# An antibody Fv against a SnoaL-like protein

The starting design is an antibody Fv modelled against a largely helical patch of a SnoaL-like domain-containing protein from Cyclobacterium. Nobody has measured binding here: all structures and outcomes are computed predictions.

Target: MKKLFTTAILALSILMIYCNDSVKPKNTANEVLDLFVSSVNDKNLDSLNAVFSSKAKIYEQGSVDDSWEHYRDGHLGKEIEEMQEMTFSVEVAESLVNKEMALLQGNYLIKGEMQGQQINSAGLVTLSMQVEEDMRKIVHLQFSRGCK

Starting design: VH: DVQLQESGPSLVKPSQTLSLTCSVTGDSISNGSWSWIRKFPGNRLEYMGFVTAGGLALYNPSLKSRISITRDTSKNQYYLDLNSVTTEDTATYYCANGNLEYWGQGTLVTVSA VL: DIVLTQSPATLSVTPGNSVSLSCRASQSVGKSLHWYQQKSHESPRLLIKYATKSLSGIPSRFSGSGSGTDFTLSINSVETEDFGMYFCQQGNGNPTTFGGGTKLEIK

Predicted complex (target, then binder):
């Protein structure tokens, strides 16, 4: 009795482990972050489509965009098109990464000019990623602006 | 304005490594991504790959075993190395920024014995 | 890879007439399709990004339309400076790919 139940549980566990191990993402969390930062600096919405889950939620200063398309076509797309001399960077302070999930926490800095006004925004950023099909994608992005 | 200029040899022998330099002015290559594209005889364009602001290189899968894209931020330059070339690698090679808005003038590289 | 098929391969036109250049994708690229002009011995020049958005300094006679798989570059009242090659490029798939081009030549 005991050996039969133990063998069946082990076989199911081995099958589940094998299935998880055979589905590895083609990209790493650092590759997603690098592509995110580079794409913003390039003003390249095409590469950002590949970085974000379509169901991504973006939180900024108490506002929420419930999808990547809403964020892209609204706030982000407008600011990228209008900002001149833009530079954007992220410095990761902490990360937690496994095969299925990633959480990156750190600081952002964005500088530029928009409609004659200097922009110098800095603060905290959190990115959460999940694997969709065989690619890690951002599912949650949050900015918190500092004073200045 | 951003300006890009390719430099390197115009003639490379088969089996050698094709090495090109792109010099960038008007922006720091630490900002955004930087690409290599080639145009074959007969007007076929092929995207070869790019390097990110963080230094990560991503390549067209058809070239992945032979291609390397690197950079030197102190010189504001990035580079293409294509190993084991054949006459089929004869093309005009362009450097460009990540959204392909700014292109270099292009440099013709002929691979011939 | 996403294949972009441009037609016609060559288009002969008398200046002052209007033309349409076609680009068809093997699968949907949404609005992630861009148009370039390349004249002899020059680098490609981006004309239209994201199917419909003209770059600054592009003459208003150039316009783009379409989404998904079927895209059109229109040139109203072609001028002699417009002849050359025209390429479409998709940014939705990996790798990025280009169409085979349409040669616009003066009749």
């Amino acid at each position: 009795m005991k050996k039969l139940f133990t063998t069946a549980i082990l076989a199911l566990s081995i099958l589940m482990i094998y299935c998880n191990d055979s589905v590895k993402p083609k990209n790493t969390a650092n590759e997603v972050l690098d592509l995110f930062v580079s794409s913003v600096n390039d003003k390249n919405l095409d590469s950002l489509n590949a970085v974000f889950s379509s169901k991504a939620k973006i939180y900024e200063q108490g506002s929420v965009d419930d999808s990547w398309e809403h964020y892209r076509d609204g706030h982000l797309g407008k600011e990228i098109e209008e900002m001149q001399e833009m530079t954007f960077s992220v410095e990761v302070a902490e990360s937690l990464v496994n095969k299925e999930m990633a959480l990156l926490q750190g600081n952002y800095l964005i500088k530029g000019e928009m409609q004659g006004q200097q922009i110098n925004s800095a603060g905290l950023v959190t990115l959460s990623m999940q694997v969709e099909e065989d690619m890690r994608k951002i599912v949650h992005l949050q900015f918190s602006r500092g004073c200045k | 304005d951003v300006q890009l200029q390719e430099s390197g040899p115009s003639l490379v022998k088969p089996s050698q490594t094709l090495s090109l330099t792109c010099s960038v002015t008007g922006d720091s290559i630490s900002n955004g991504s930087w690409s290599w594209i080639r145009k074959f005889p007969g007007n076929r364009l092929e995207y070869m790959g790019f390097v990110t602001a963080g230094g990560l290189a991503l390549y067209n899968p058809s070239l992945k075993s032979r291609i390397s894209i690197t950079r030197d931020t102190s010189k504001n330059q990035y580079y293409l190395d294509l190993n084991s070339v054949t006459t089929e690698d004869t093309a005009t090679y362009y450097c460009a920024n990540g959204n392909l808005e700014y292109w270099g003038q292009g440099t013709l590289v002929t691979v011939s014995a | 890879d996403i294949v972009l098929t441009q037609s016609p391969a060559t288009l002969s036109v008398t200046p002052g007439n209007s033309v349409s250049l076609s680009c068809r994708a093997s699968q949907s690229v949404g609005k992630s399709l861009h148009w370039y002009q390349q004249k002899s011995h020059e680098s490609p020049r981006l004309l239209i990004k994201y199917a419909t958005k003209s770059l600054s300094g592009i003459p208003s006679r150039f316009s783009g339309s379409g989404s998904g798989t079927d895209f059109t570059l229109s040139i109203n009242s072609v001028e002699t400076e417009d002849f050359g090659m025209y390429f479409c490029q998709q940014g939705n798939g990996n790798p990025t790919t280009f169409g085979g081009g349409t040669k616009l030549e003066i009749k």

Numbering runs sequentially along each chain. In heavy CDR-H2, F50, T52 and L56 rest against target L35, S38 and E31, respectively, while the A53 backbone hydrogen-bonds to S38. Heavy S33 and N99 hydrogen-bond to target D42, and the heavy G98 backbone to target N44. Light S32 and H34 hydrogen-bond to target D46, light Y50 holds target L45, and light K49 forms a salt bridge with target E81. This design is the current lead as we begin.

1. Heavy G54F/light G91S replaces two glycines, the first grazing target D34 and S38, the second target D46. The model rates this a much worse binder and finds no reliable pose. Either site may lack room for a side chain.

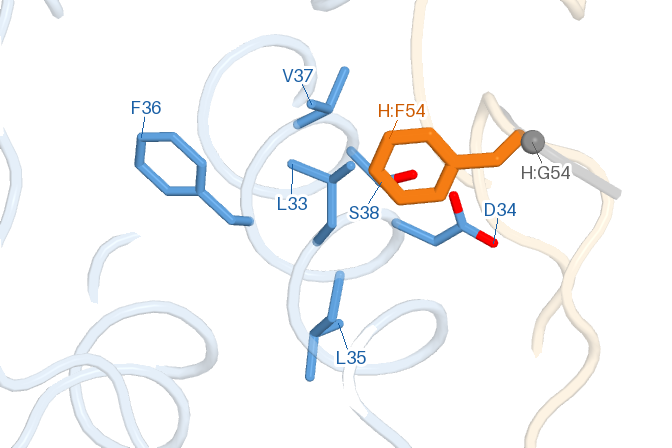
Heavy G54F on the earlier pose near target D34 and S38, with the old side chain gray, the new one orange and target residues blue. Only one of the repeated predictions is pictured each time, with dashes for its possible hydrogen bonds; the text counts only contacts that most of the models share.

2. Heavy G54K/light Y50I/light G91R changes the same glycines and the CDR-L2 tyrosine that lies against target L45 and hydrogen-bonds to its backbone. Compared with the current lead, it is predicted to reduce affinity sharply. No convincing complex emerges. Positive charges might seem suited to target D34 and D46, but any benefit appears outweighed by crowding or loss of the tyrosine.

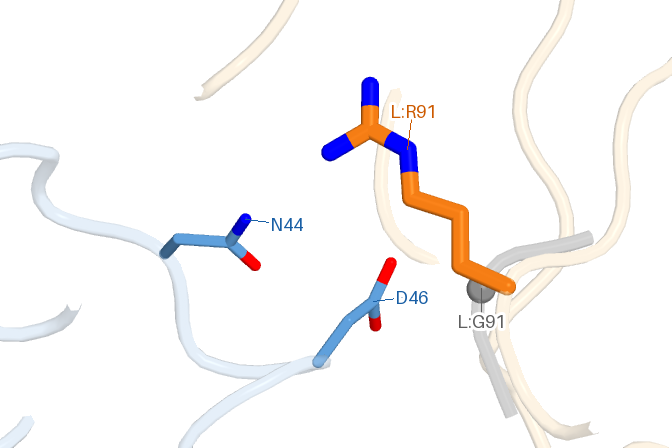
Light G91R on the earlier pose, beside target N44 and D46.

3. Heavy G98A/light G91K alters the CDR-H3 glycine whose backbone bonds to target N44, along with the glycine near target D46. Predicted affinity drops steeply, and the pose is uncertain. Glycine permits close approaches and unusual backbone angles, which either site may need.

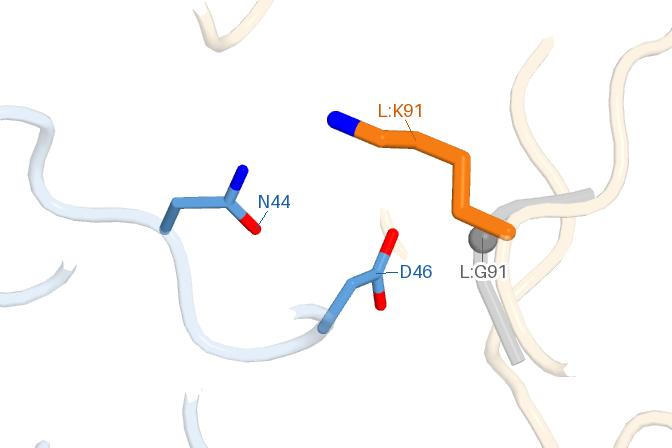
Light G91K on the earlier pose, beside target N44 and D46.

4. Heavy A53N/light Y50N changes the residues hydrogen-bonded to target S38 and the target L45 backbone. The modelled complex is likely looser. Heavy N53 bonds to target S38 and light N50 to target E81, but the pose shifts and heavy S33 loses both bonds to target D42. The new contacts apparently cannot repay those lost at D42 and L45.

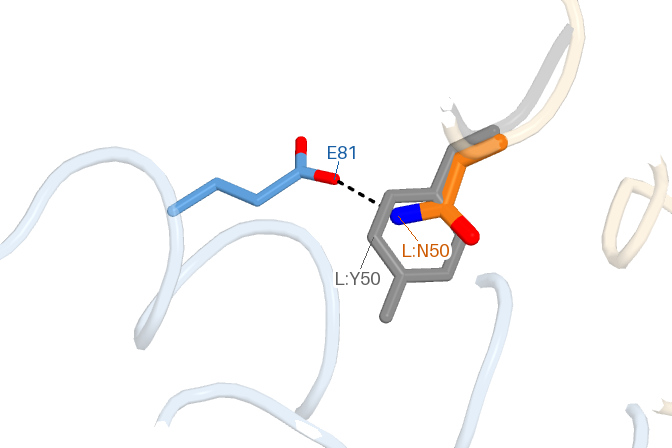
Light Y50N and target E81, with the old binder overlaid on the new pose.

5. Light S32L removes a CDR-L1 hydroxyl that bonds to target D46. By prediction, this is probably a neutral change, and the lead stands. The leucine settles against target N49 and R72, while light N92 gains a hydrogen bond to target N49, plausibly offsetting the loss.

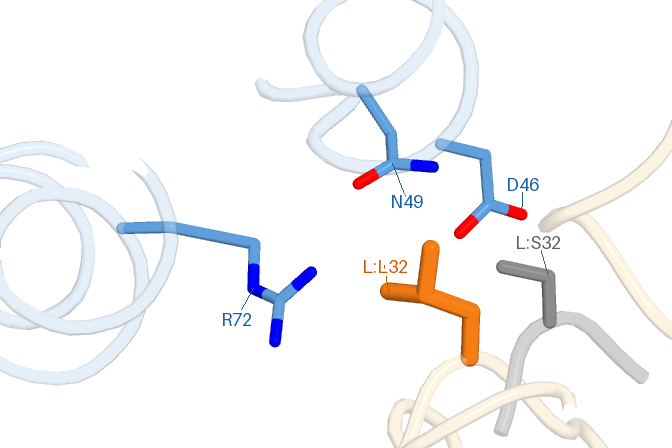
Light S32L with target D46, N49 and R72.

6. Heavy G32Q/T52L enlarges a glycine that brushes target S38 and D42 and a threonine resting on target S38. The pair is predicted to weaken affinity greatly, with no dependable pose. The heavy loops may sit too near the helix for this much bulk.

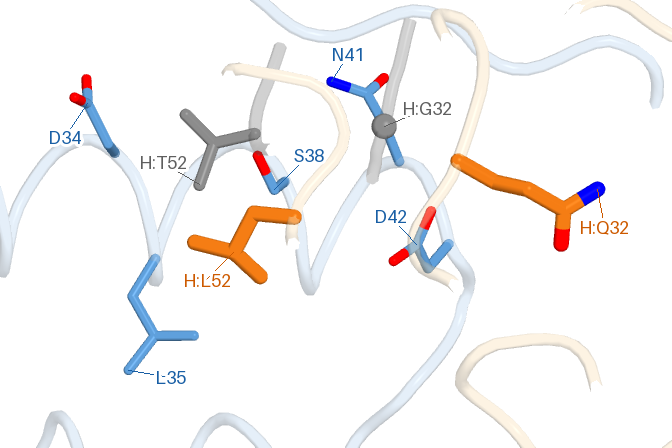
Heavy G32Q/T52L with target D34, L35, S38, N41 and D42.

7. Heavy T52S takes a methyl group off that same threonine beside target S38. Predicted affinity rises, and this variant becomes the current lead. The serine only skims target L35, but heavy L56 and L58 reach target N27 and M135. One bond from heavy S33 to target D42 disappears, as does the salt bridge to target E81. The gain may come from this resettling more than from the serine's own contacts.

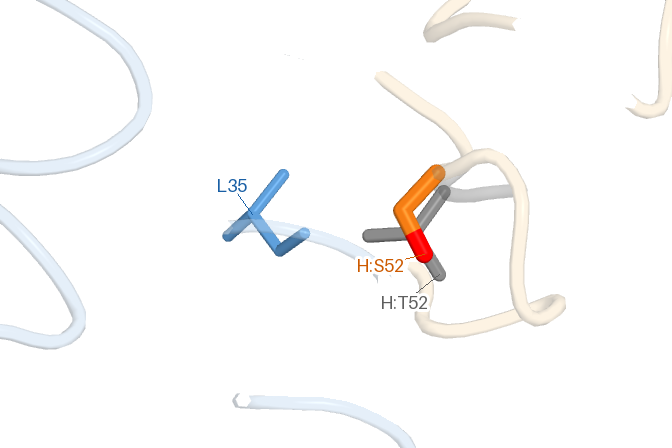
Heavy T52S and target L35, with the old binder overlaid on the new pose.

8. Light Y50F strips the hydroxyl from the tyrosine holding target L45. The computed complex is likely looser than the current lead's. The ring now lies against target D46, with neither the hydrogen bond nor the packing at L45. Losing that hold altogether probably explains the cost.

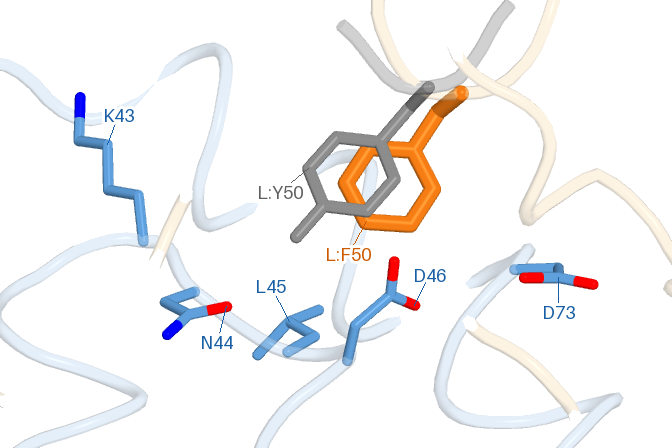
Light Y50F near target L45 and D46.

9. Heavy N31L/F50E changes an asparagine lightly touching target S38 and D42 and a phenylalanine now just brushing target L35. The prediction is a far worse binder. The leucine finds no lasting partner, the glutamate merely grazes target S47, and heavy L58 leaves target M135. A carboxylate plausibly suits the greasy L35 neighbourhood poorly, though its effect is not isolated.

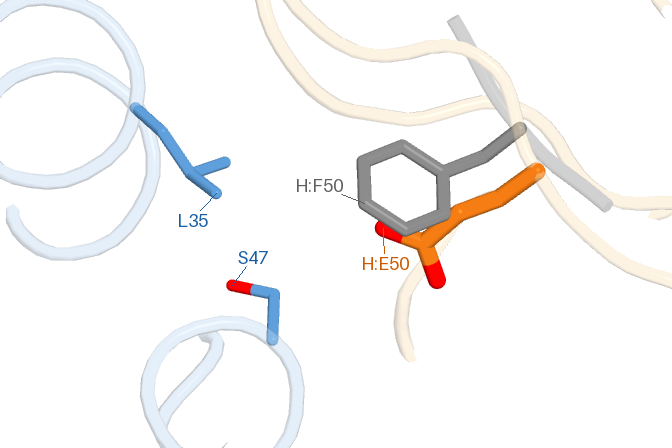
Heavy F50E with target L35 and S47.

10. Light Y50W puts a larger ring in place of the tyrosine on target L45. It is predicted to preserve affinity, leaving the lead unchanged. Tryptophan lacks the backbone hydrogen bond but covers target L45, D46 and R72. Broader packing that still includes L45 seems able to substitute for that bond.

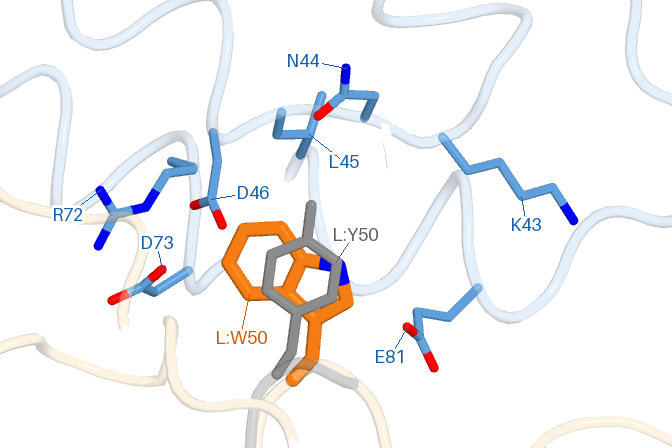
Light Y50W near target L45, D46 and R72.

11. Heavy S52I/light N92T changes the serine skimming target L35 and a CDR-L3 asparagine that hydrogen-bonds to target R72 in the current lead. Expected affinity plunges, and the Fv cannot be placed reliably. Crowding at heavy 52 or loss of the asparagine's bond could be responsible.

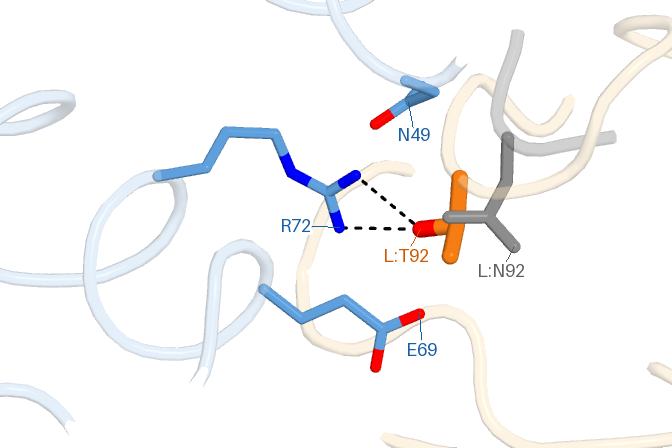
Light N92T with target N49, E69 and R72.

12. Light N92R changes only that partner of target R72. The modelled complex is likely much looser, with no trustworthy pose. An amide can accept a hydrogen bond from arginine, whereas a second arginine brings bulk and like charge, a plausible source of the damage.

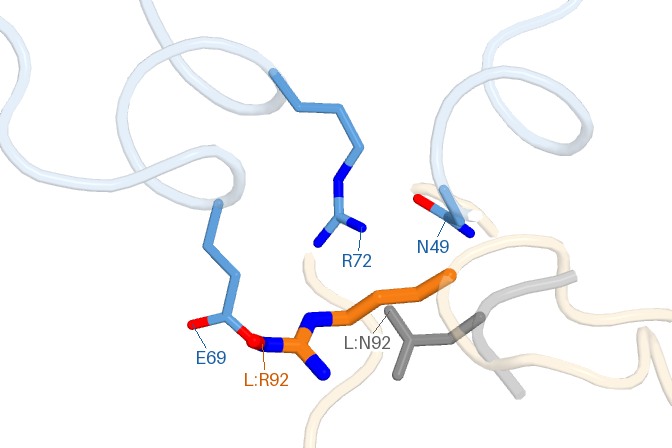
Light N92R with target N49, E69 and R72.

13. Heavy S52Y/heavy G54M/light G91P alters two small residues grazing target L35 and D34, plus a glycine whose backbone now bonds to target N49. The model points to a much poorer binder and gives no credible arrangement. Bulk in CDR-H2 and proline's rigid backbone are both suspects.

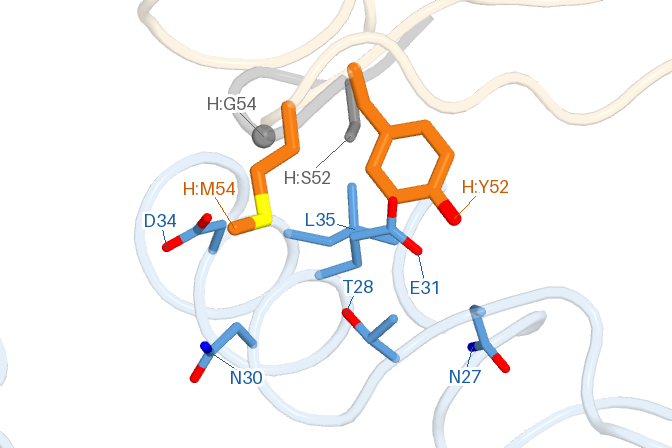
Heavy S52Y/G54M on the earlier pose, near target E31, D34 and L35.

14. Heavy N31I/light T52S/light G93L changes the asparagine brushing target S38 and D42 and two light residues with no persistent target contact. Together they are predicted to enhance affinity greatly, and all three join heavy T52S in the current lead. Heavy I31 rests on target N41, while neither new light residue makes steady contact. The pose shifts, releasing target N27 and M135, and heavy S33, S52 and A53 gain hydrogen bonds to target D42, D34 and S38, respectively. Better seating on the helix is the likely reason, but no single mutation can be credited.

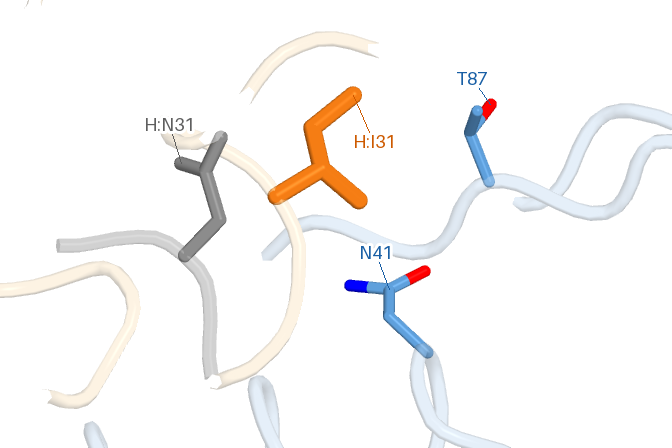
Heavy N31I with target N41 and T87.

15. Heavy S52T/light P95R restores threonine where serine now bonds to target D34 and replaces a proline that has no steady target contact. Predicted affinity goes up, and both mutations enter the current lead. Heavy T52 keeps the D34 bond and adds packing on target S38. Light R95 has no lasting partner, but light L93 now nestles against target L35 and S47 as heavy L56 and L58 leave L35, and light S32 bonds to target N49. Threonine may suit the shifted pose, or light P95R may help by reshaping CDR-L3.

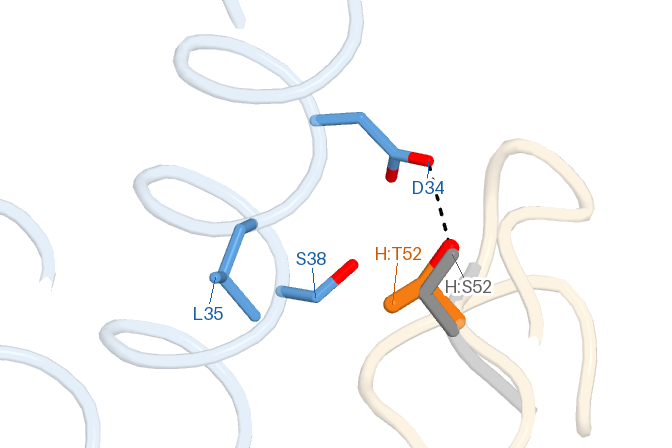
Heavy S52T with target D34, L35 and S38.

16. Light K49N removes a framework lysine that, in the current lead, again pairs with target E81. The computed complex is likely no different in strength, so the lysine stays. The asparagine makes no steady contact, suggesting that the salt bridge adds little, as is common where water competes for charges.

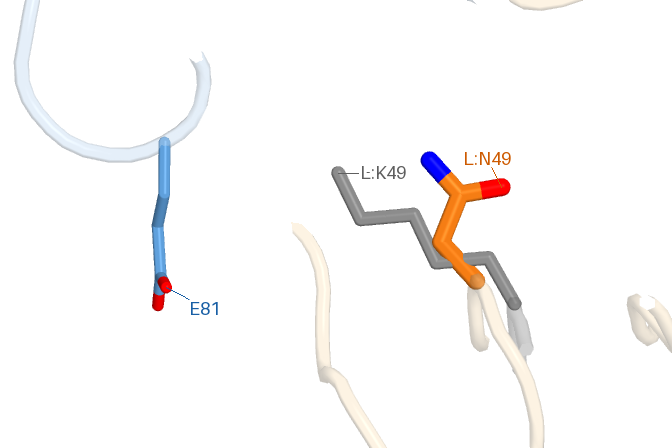
Light K49N with target E81.

17. Light L93Y replaces the leucine lying against target L35, S47 and A50. This is predicted to be a worse binder, and leucine is retained. Tyrosine touches the same three residues, but light S32 loses its bond to target N49. The larger ring may nudge the light chain out of position.

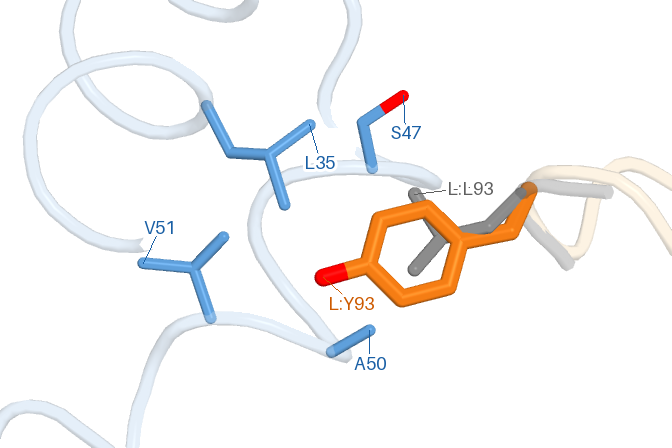
Light L93Y with target L35, S47, A50 and V51.

The best design overall is variant 15, with a confidently modelled interface and a predicted affinity far above the start. It carries heavy N31I and light T52S/G93L/P95R, with heavy 52 back at threonine.

Final design: VH: DVQLQESGPSLVKPSQTLSLTCSVTGDSISIGSWSWIRKFPGNRLEYMGFVTAGGLALYNPSLKSRISITRDTSKNQYYLDLNSVTTEDTATYYCANGNLEYWGQGTLVTVSA VL: DIVLTQSPATLSVTPGNSVSLSCRASQSVGKSLHWYQQKSHESPRLLIKYASKSLSGIPSRFSGSGSGTDFTLSINSVETEDFGMYFCQQGNLNRTTFGGGTKLEIK

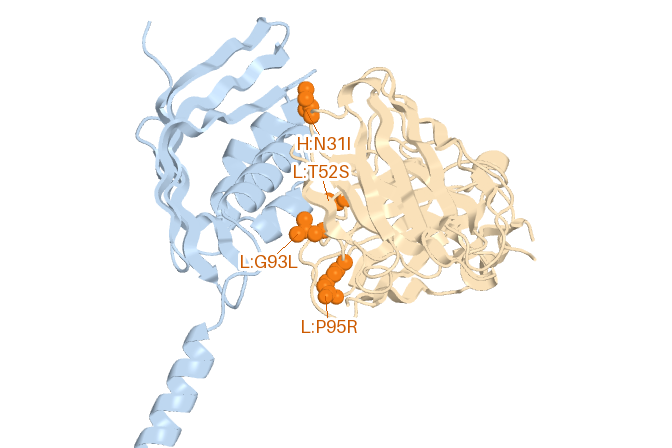
The whole final complex, with the target pale blue, the binder pale orange and side chains that differ from the start as orange spheres.

The predictions favor a close, hydrogen-bonded fit to target D34, S38, D42, N44 and D46. Heavy 52 suits a small hydroxyl-bearing side chain, serine or threonine depending on context. Heavy S33 and N99 hold target D42, the heavy A53, G54 and G98 backbones supply further bonds, and light S32 and H34 meet target D46.

Around this polar network, the favored design has isoleucine at heavy 31 on target N41, phenylalanine at heavy 50 on target L35, and leucine rather than tyrosine at light 93. Light 50 needs a ring that stays on target L45, either tyrosine or tryptophan. Light 32 also tolerates leucine, and the salt bridge to target E81 appears dispensable.

The clearest change to avoid is arginine at light 92, near target R72. The predictions also disfavor bulk at heavy 52, glutamate at heavy 50, and replacing the glycines at heavy 32, 54 and 98 or light 91, although those warnings rest only on combined mutations.